Biochemist: The target is a FlgD/Vpr Ig-like domain-containing protein from a Poribacteria bacterium.

Target sequence: MWDYRSVDEPSSVESRGKKLVTLGQIKRTQLFQNYPNPFNPETWIPYRLADASDVQITIYDARGTVVRQLDLGHQRAGAYQTRGRAAHWDGTNETGEKVSSGVYFYQLQADNVSLLRKMVILQ

Starting nanobody: QVQLVESGGGLVQPGRSLRLSCAASGYTISNAVMAWYRQAPGKQRELVASIFTDGVINYADSVKGRFTISRDNGKNTVYLQMNSLKPEDTAVYYCNVPSDNYWGQGTQVTVSS

The two are predicted to dock like this:
């Protein structure tokens, strides 16, 4: 069962007393924790789209340098959380080289919505 | 106990400036990515600016050239200088630590005549 919390929720809506968004009800675009995390060598980045959107995921290292961009194209509103639908990163940069172990950040851009989360690679 | 406390919001006329502050306690910001988000009425929350550990900064396209994120490690505080404010900037602004998913309570910014 995936963690339903996302970066678009204030801290006051943590695991206690918060609204839960049930599967199949998508009121807002959300970016979830990647799985596995930590990962080696690959991970899946789950998200939900409230509206049909042009979707891109940008991966930064801890310094803020872009290491990879995943252009997912135009996608219908819906849940993109299973391995067949979620975004996928194999831990490589734009030239196919494995990136160093460490902390990375992934940014979902879905039209006007932008959300940022952390992931950890161990390779 | 980690707390992020935003301040500096208010009602201002278009074209004016505001400076938001996010004071952190229980957490040392100098070694973390820090971010500002905003949530406008009827819209979902969006990333506005982020500042990485080496000082690399990213901005949303809608605020580039008008907003500046910075940090003062001595005060353990992150700032968002907002110049040339527009009605579209009306939102609750939140301070965030992406690596540990800490959030502040938010501060309201309203830009209207």
């Amino acid at each position: 069962m995936w963690d339903y919390r996302s970066v678009d929720e204030p801290s006051s809506v943590e695991s206690r007393g918060k609204k839960l968004v049930t599967l199949g009800q998508i009121k807002r675009t959300q970016l979830f924790q990647n799985y596995p995390n930590p990962f080696n060598p690959e991970t899946w980045i789950p998200y939900r789209l409230a509206d049909a959107s042009d979707v891109q995921i940008t991966i930064y290292d801890a310094r803020g340098t872009v290491v990879r961009q995943l252009d997912l194209g135009h996608q219908r509103a819906g849940a993109y959380q299973t391995r067949g639908r979620a975004a996928h990163w194999d831990g490589t940069n734009e030239t196919g080289e494995k990136v160093s172990s460490g902390v990375y950040f992934y940014q979902l851009q879905a039209d006007n919505v932008s959300l940022l989360r952390k992931m950890v690679i161990l390779q | 106990q980690v707390q992020l406390v935003e301040s500096g919001g208010g009602l201002v006329q278009p074209g004016r400036s505001l400076r938001l502050s996010c004071a952190a306690s229980g957490y040392t910001i100098s070694n973390a990515v820090m971010a500002w988000y905003r949530q406008a009425p009827g819209k979902q929350r969006e990333l506005v600016a982020s500042i990485f550990t080496d000082g690399v900064i990213n901005y949303a396209d809608s605020v580039k050239g008008r907003f500046t994120i910075s940090r003062d490690n001595g005060k353990n505080t992150v700032y968002l200088q907002m110049n040339s404010l527009k009605p579209e900037d009306t939102a609750v602004y939140y301070c965030n630590v992406p690596s540990d998913n800490y959030w502040g309570q938010g501060t309201q910014v309203t830009v209207s005549s």

Structural biologist: All the structures and effects we discuss are computed predictions, with no binding measurements behind them.

Biochemist: Numbering sequentially along each chain, the binder's F52 sits in CDR2, against target Y60, R63, G64 and F105. Briefly, F52->L and binding?

Structural biologist: Impairs it, in the prediction. The mutant has no reliable pose. Leucine is still hydrophobic, but probably cannot cover the surface that the flat ring does.

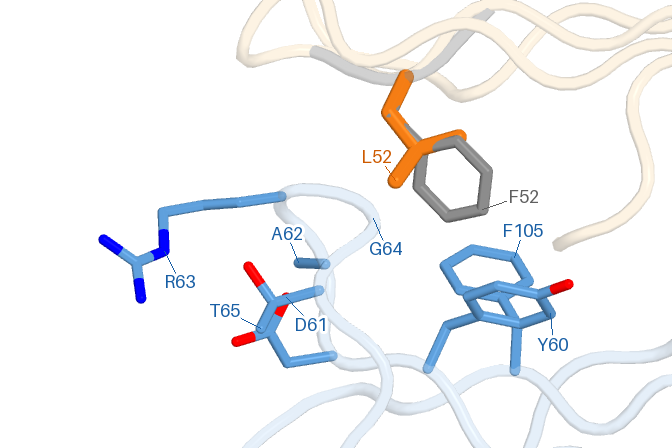
F52->L overlaid on the baseline pose, with the old side chain gray, the new one orange, and target residues including Y60, R63 and F105 blue. In every panel, a dashed line is a polar contact in that particular model; some don't hold up in repeat predictions, and the text doesn't count them.

Biochemist: Also in CDR2, D54 rests against target R63. Does F52->S with D54->Q favour binding or disfavour it?

Structural biologist: Disfavours it, the model suggests, and the binder's placement becomes uncertain. Losing the ring is a plausible cause, though the two mutations can't be separated.

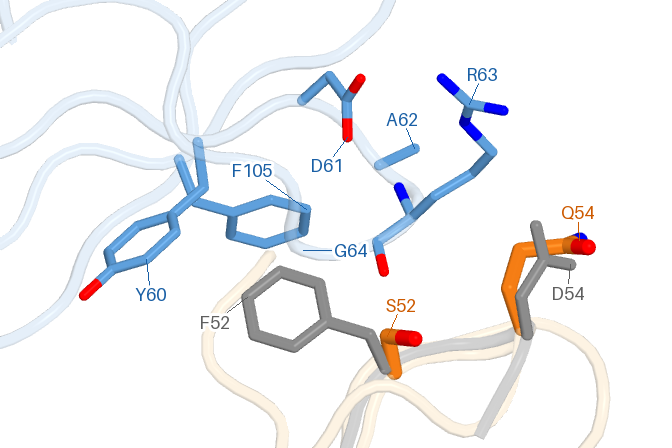
F52->S and D54->Q overlaid near target Y60, R63 and F105.

Biochemist: In CDR3, S99 touches target F105 and K118, and its backbone hydrogen-bonds to that lysine. Does S99->Y compromise binding relative to the baseline?

Structural biologist: Yes, it's predicted to. No convincing complex emerges, perhaps because tyrosine is too bulky for this spot.

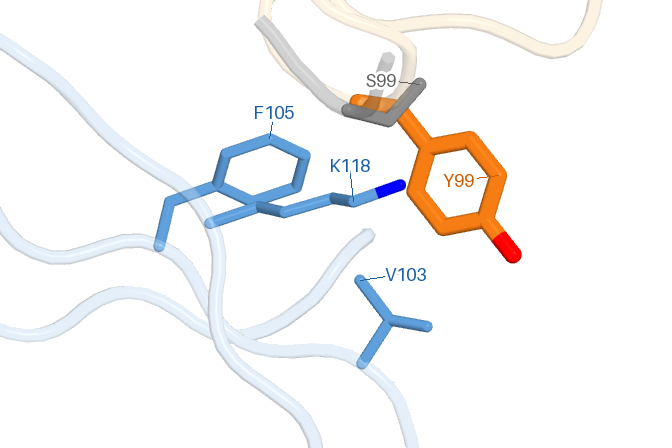
S99->Y beside target V103, F105 and K118.

Biochemist: T53 in CDR2 only grazes target A62. What do F52->G and T53->Y together do to binding?

Structural biologist: They impair predicted binding and leave the pose unresolved. An aromatic ring next door apparently can't replace the one at 52, and glycine may loosen the loop.

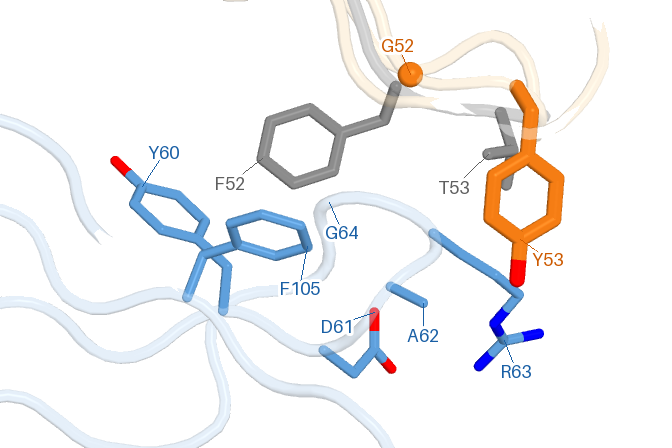
F52->G and T53->Y overlaid near target Y60, A62 and F105.

Biochemist: V56 in CDR2 lies against target R63 and G64. Is F52->Q with V56->N favourable or unfavourable?

Structural biologist: Unfavourable, as modelled, with no dependable pose. Both mutations put polar amides where nonpolar groups packed, and amides are costly to bury without partners, which may explain it.

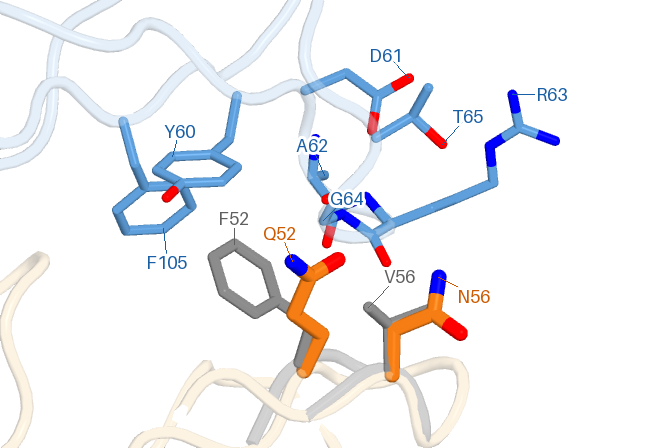
F52->Q and V56->N overlaid near target Y60, R63 and G64.

Biochemist: V33 in CDR1 contacts target F105. Does V33->K, with D54->R beside target R63, compromise binding?

Structural biologist: Yes, according to the model, which can't place this mutant with confidence. Lysine brings charge to a hydrophobic contact, and arginine may repel R63. Either could be responsible.

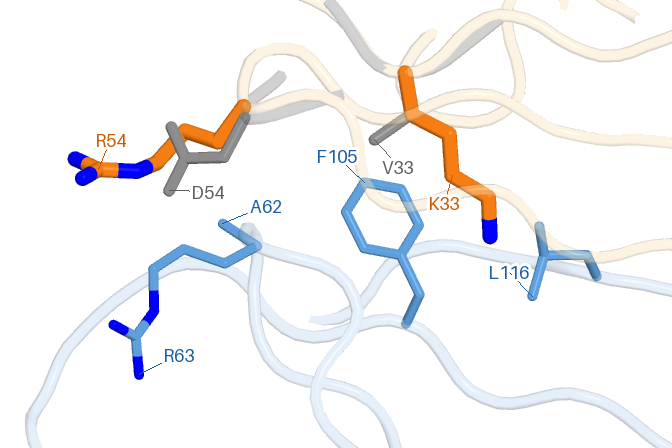
V33->K and D54->R overlaid near target R63, F105 and L116.

Biochemist: Back to the CDR2 ring and its neighbour by target A62. Briefly, F52->M plus T53->I?

Structural biologist: Weaker predicted binding, and no trustworthy pose. Flexible methionine may be a poor substitute for a rigid ring, though the isoleucine could contribute.

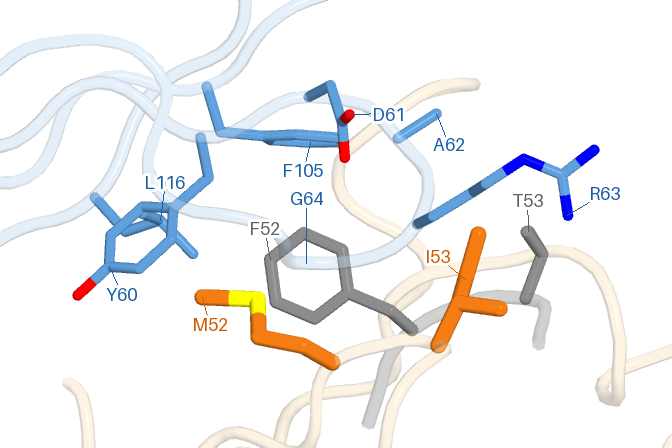
F52->M and T53->I beside target Y60, A62 and F105.

Biochemist: P98 in CDR3 sits against target F105 and L116. Does P98->V favour binding or disfavour it?

Structural biologist: Favours it strongly, in the prediction, so this mutant becomes the baseline. V98 keeps both contacts and adds target R117, although binder S99 stops packing against target K118, and binder W103 leaves target V7. Valine may fit the hydrophobic patch better, or free the backbone from proline's constraint.

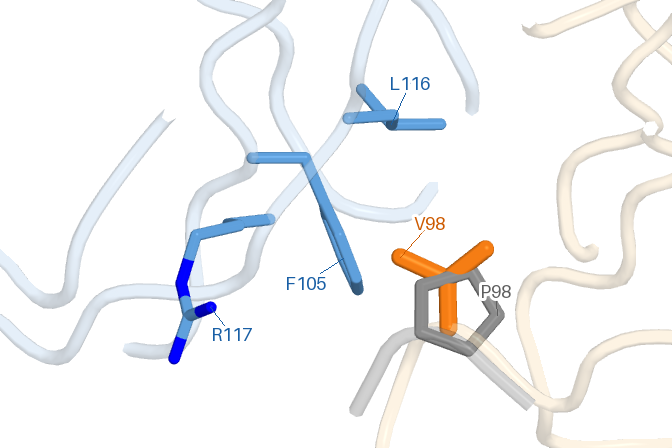
P98->V beside target F105, L116 and R117.

Biochemist: Binder F52 now also reaches target A62, while N58 in CDR2 touches target Y60. Does F52->V with N58->V compromise binding relative to this baseline?

Structural biologist: Yes, modelled binding suffers badly, and the pose is uncertain. Valine is probably too short to stand in for the ring, but the effect at 58 isn't isolated.

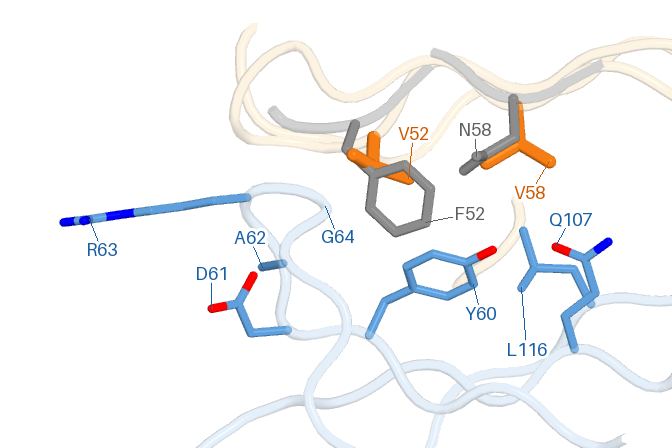
F52->V and N58->V overlaid near target Y60, R63 and Q107.

Biochemist: Binder S99 still has its backbone hydrogen bond to target K118. In short, S99->A and binding?

Structural biologist: Greatly impairs it, by the prediction. A99 packs against K118, but the hydrogen bond is gone. Alanine has the same backbone groups, so the loop may have shifted.

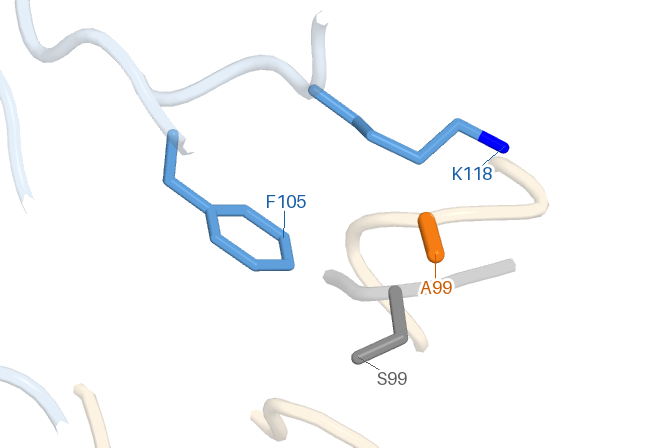
S99->A beside target F105 and K118.

Biochemist: In this baseline, binder D54 forms a salt bridge with target R63. Does D54->I, paired with F52->L at the ring, help or hurt?

Structural biologist: It's expected to hurt binding considerably, and no clear pose emerges. Leucine at 52 is already unfavourable alone, and removing the salt bridge may add to the cost.

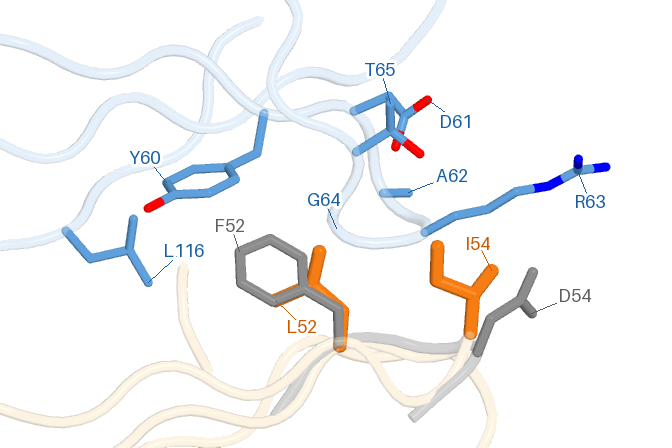
F52->L and D54->I overlaid near target Y60, R63 and G64.

Biochemist: Take D54->K at that salt bridge, with V98->N where valine meets target F105, L116 and R117. Do they compromise binding?

Structural biologist: Yes, severely in the model, with no reliable placement. Lysine could repel target R63, and asparagine probably suits the hydrophobic patch poorly.

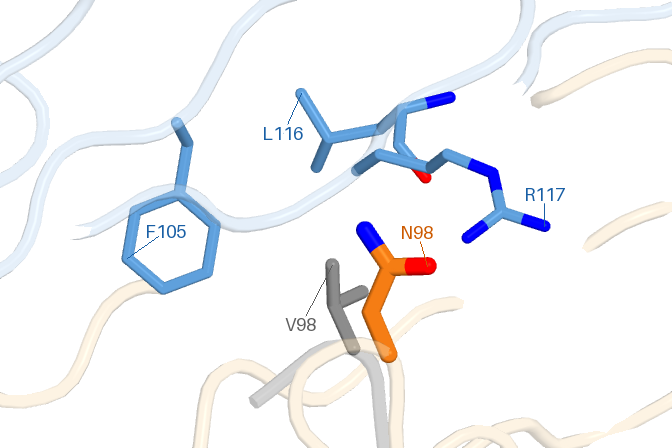
V98->N beside target F105, L116 and R117.

Biochemist: D54->S changes the same partner of target R63, and I57->T changes a CDR2 residue with no consistent target contact. Their effect on binding?

Structural biologist: They improve predicted binding, and both join the baseline. S54 still touches R63, trading the salt bridge for a hydrogen bond to its backbone, while T57 makes no lasting contact. A small hydroxyl side chain may suit this target loop, but neither mutation can take sole credit.

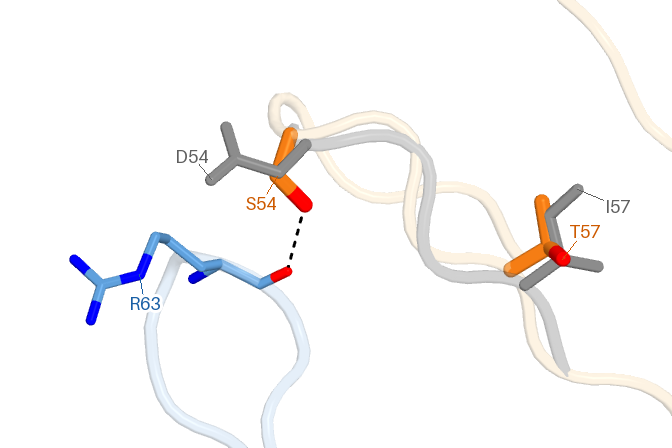
D54->S and I57->T with target R63.

Biochemist: Binder V56 now touches only target G64, and binder S99 keeps its bond to target K118. Does V56->T with S99->A favour binding or disfavour it?

Structural biologist: Neither, it seems from the prediction, so the baseline stays. T56 keeps the G64 contact and hydrogen-bonds to the backbone of target R63. A99 touches target F105 and K118, this time retaining the backbone bond. That may be why alanine is tolerated here, or threonine may offset its cost.

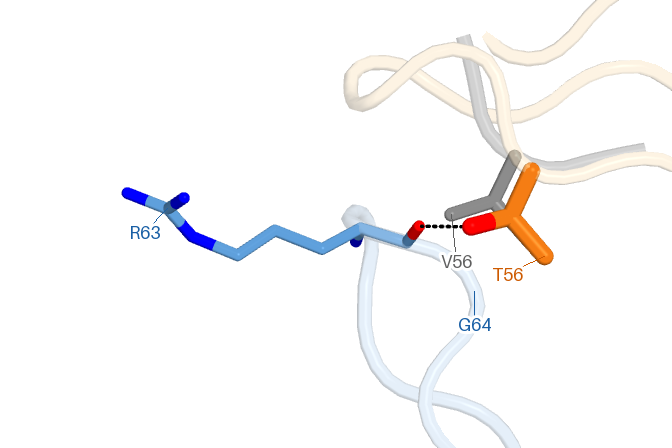
V56->T beside target R63 and G64.

Biochemist: Binder F52 lies against target Y60, R63, G64 and F105. Does F52->I alone compromise binding?

Structural biologist: Yes, the computed loss is large, with no credible pose. As with leucine, hydrophobicity seems insufficient without the ring's shape.

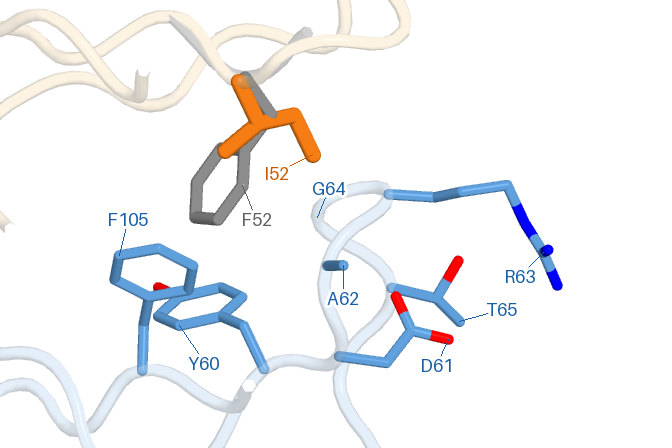
F52->I overlaid near target Y60, R63, G64 and F105.

Biochemist: Binder N58 leans on target Y60. Briefly, N58->I and binding?

Structural biologist: Essentially no predicted effect, so asparagine stays. I58 also touches Y60, while the binder's framework L47 loses contact with target Q107. The packing at 58 apparently doesn't require an amide.

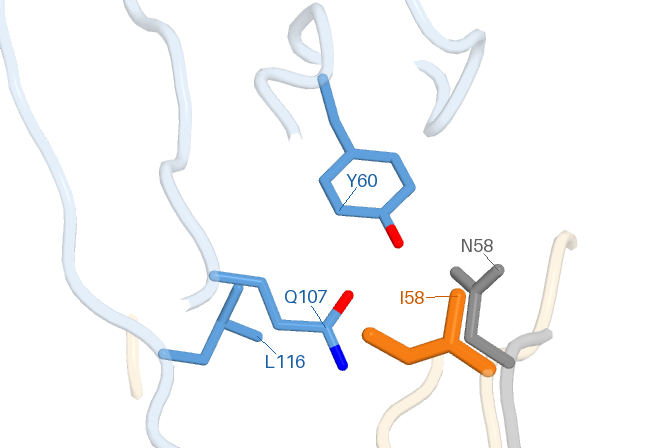
N58->I beside target Y60, Q107 and L116.

Biochemist: Binder V33 and F52 both contact target F105. Does V33->T with F52->H favour binding or disfavour it?

Structural biologist: Strongly disfavours it, as modelled, and the pose is undetermined. Histidine keeps a ring, but both mutations add polarity around F105, which probably prefers nonpolar neighbours.

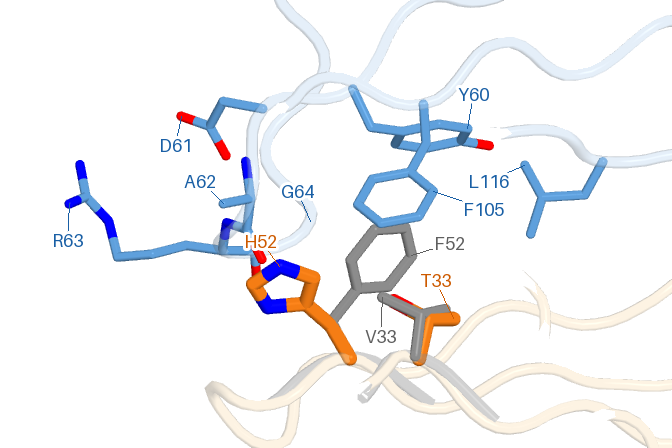
V33->T and F52->H overlaid near target Y60, R63 and F105.

Biochemist: Which design is best overall?

Structural biologist: The one carrying D54->S, I57->T and P98->V. It has a confidently modelled interface and is predicted to bind far better than the starting nanobody.

Final sequence: QVQLVESGGGLVQPGRSLRLSCAASGYTISNAVMAWYRQAPGKQRELVASIFTSGVTNYADSVKGRFTISRDNGKNTVYLQMNSLKPEDTAVYYCNVVSDNYWGQGTQVTVSS

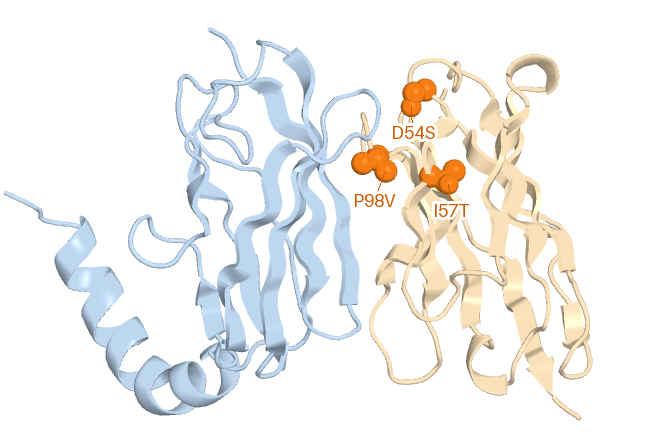
The final complex, with the target pale blue, the binder pale orange, and the side chains changed by D54->S, I57->T and P98->V as orange spheres.

Biochemist: So what does this target want from a binder?

Structural biologist: The predictions favour nonpolar cover for target Y60, F105 and L116, supplied between them by binder F52, V33 and V98. Every mutant lacking phenylalanine at 52 fares worse, and valine at 98 is the one gain traceable to a single mutation.

Around that core, they favour a small polar residue at binder 54, seen as serine alongside T57, and a small residue at 99 that preserves the backbone bond to target K118, with serine the safer choice. Binder 58 accepts isoleucine, and 56 accepts threonine, at least together with A99.

The binder's framework contributes too, though no mutation probes it. Y37 hydrogen-bonds to the backbone of target L116, Q44 to that of target T29, and L47 pairs backbone to backbone with target S114.

The predictions argue against replacing the ring at binder 52 or putting a bulky one at 99. On the weaker evidence of paired mutations, they also discourage positive charge beside target R63 and polar side chains against the patch around target F105.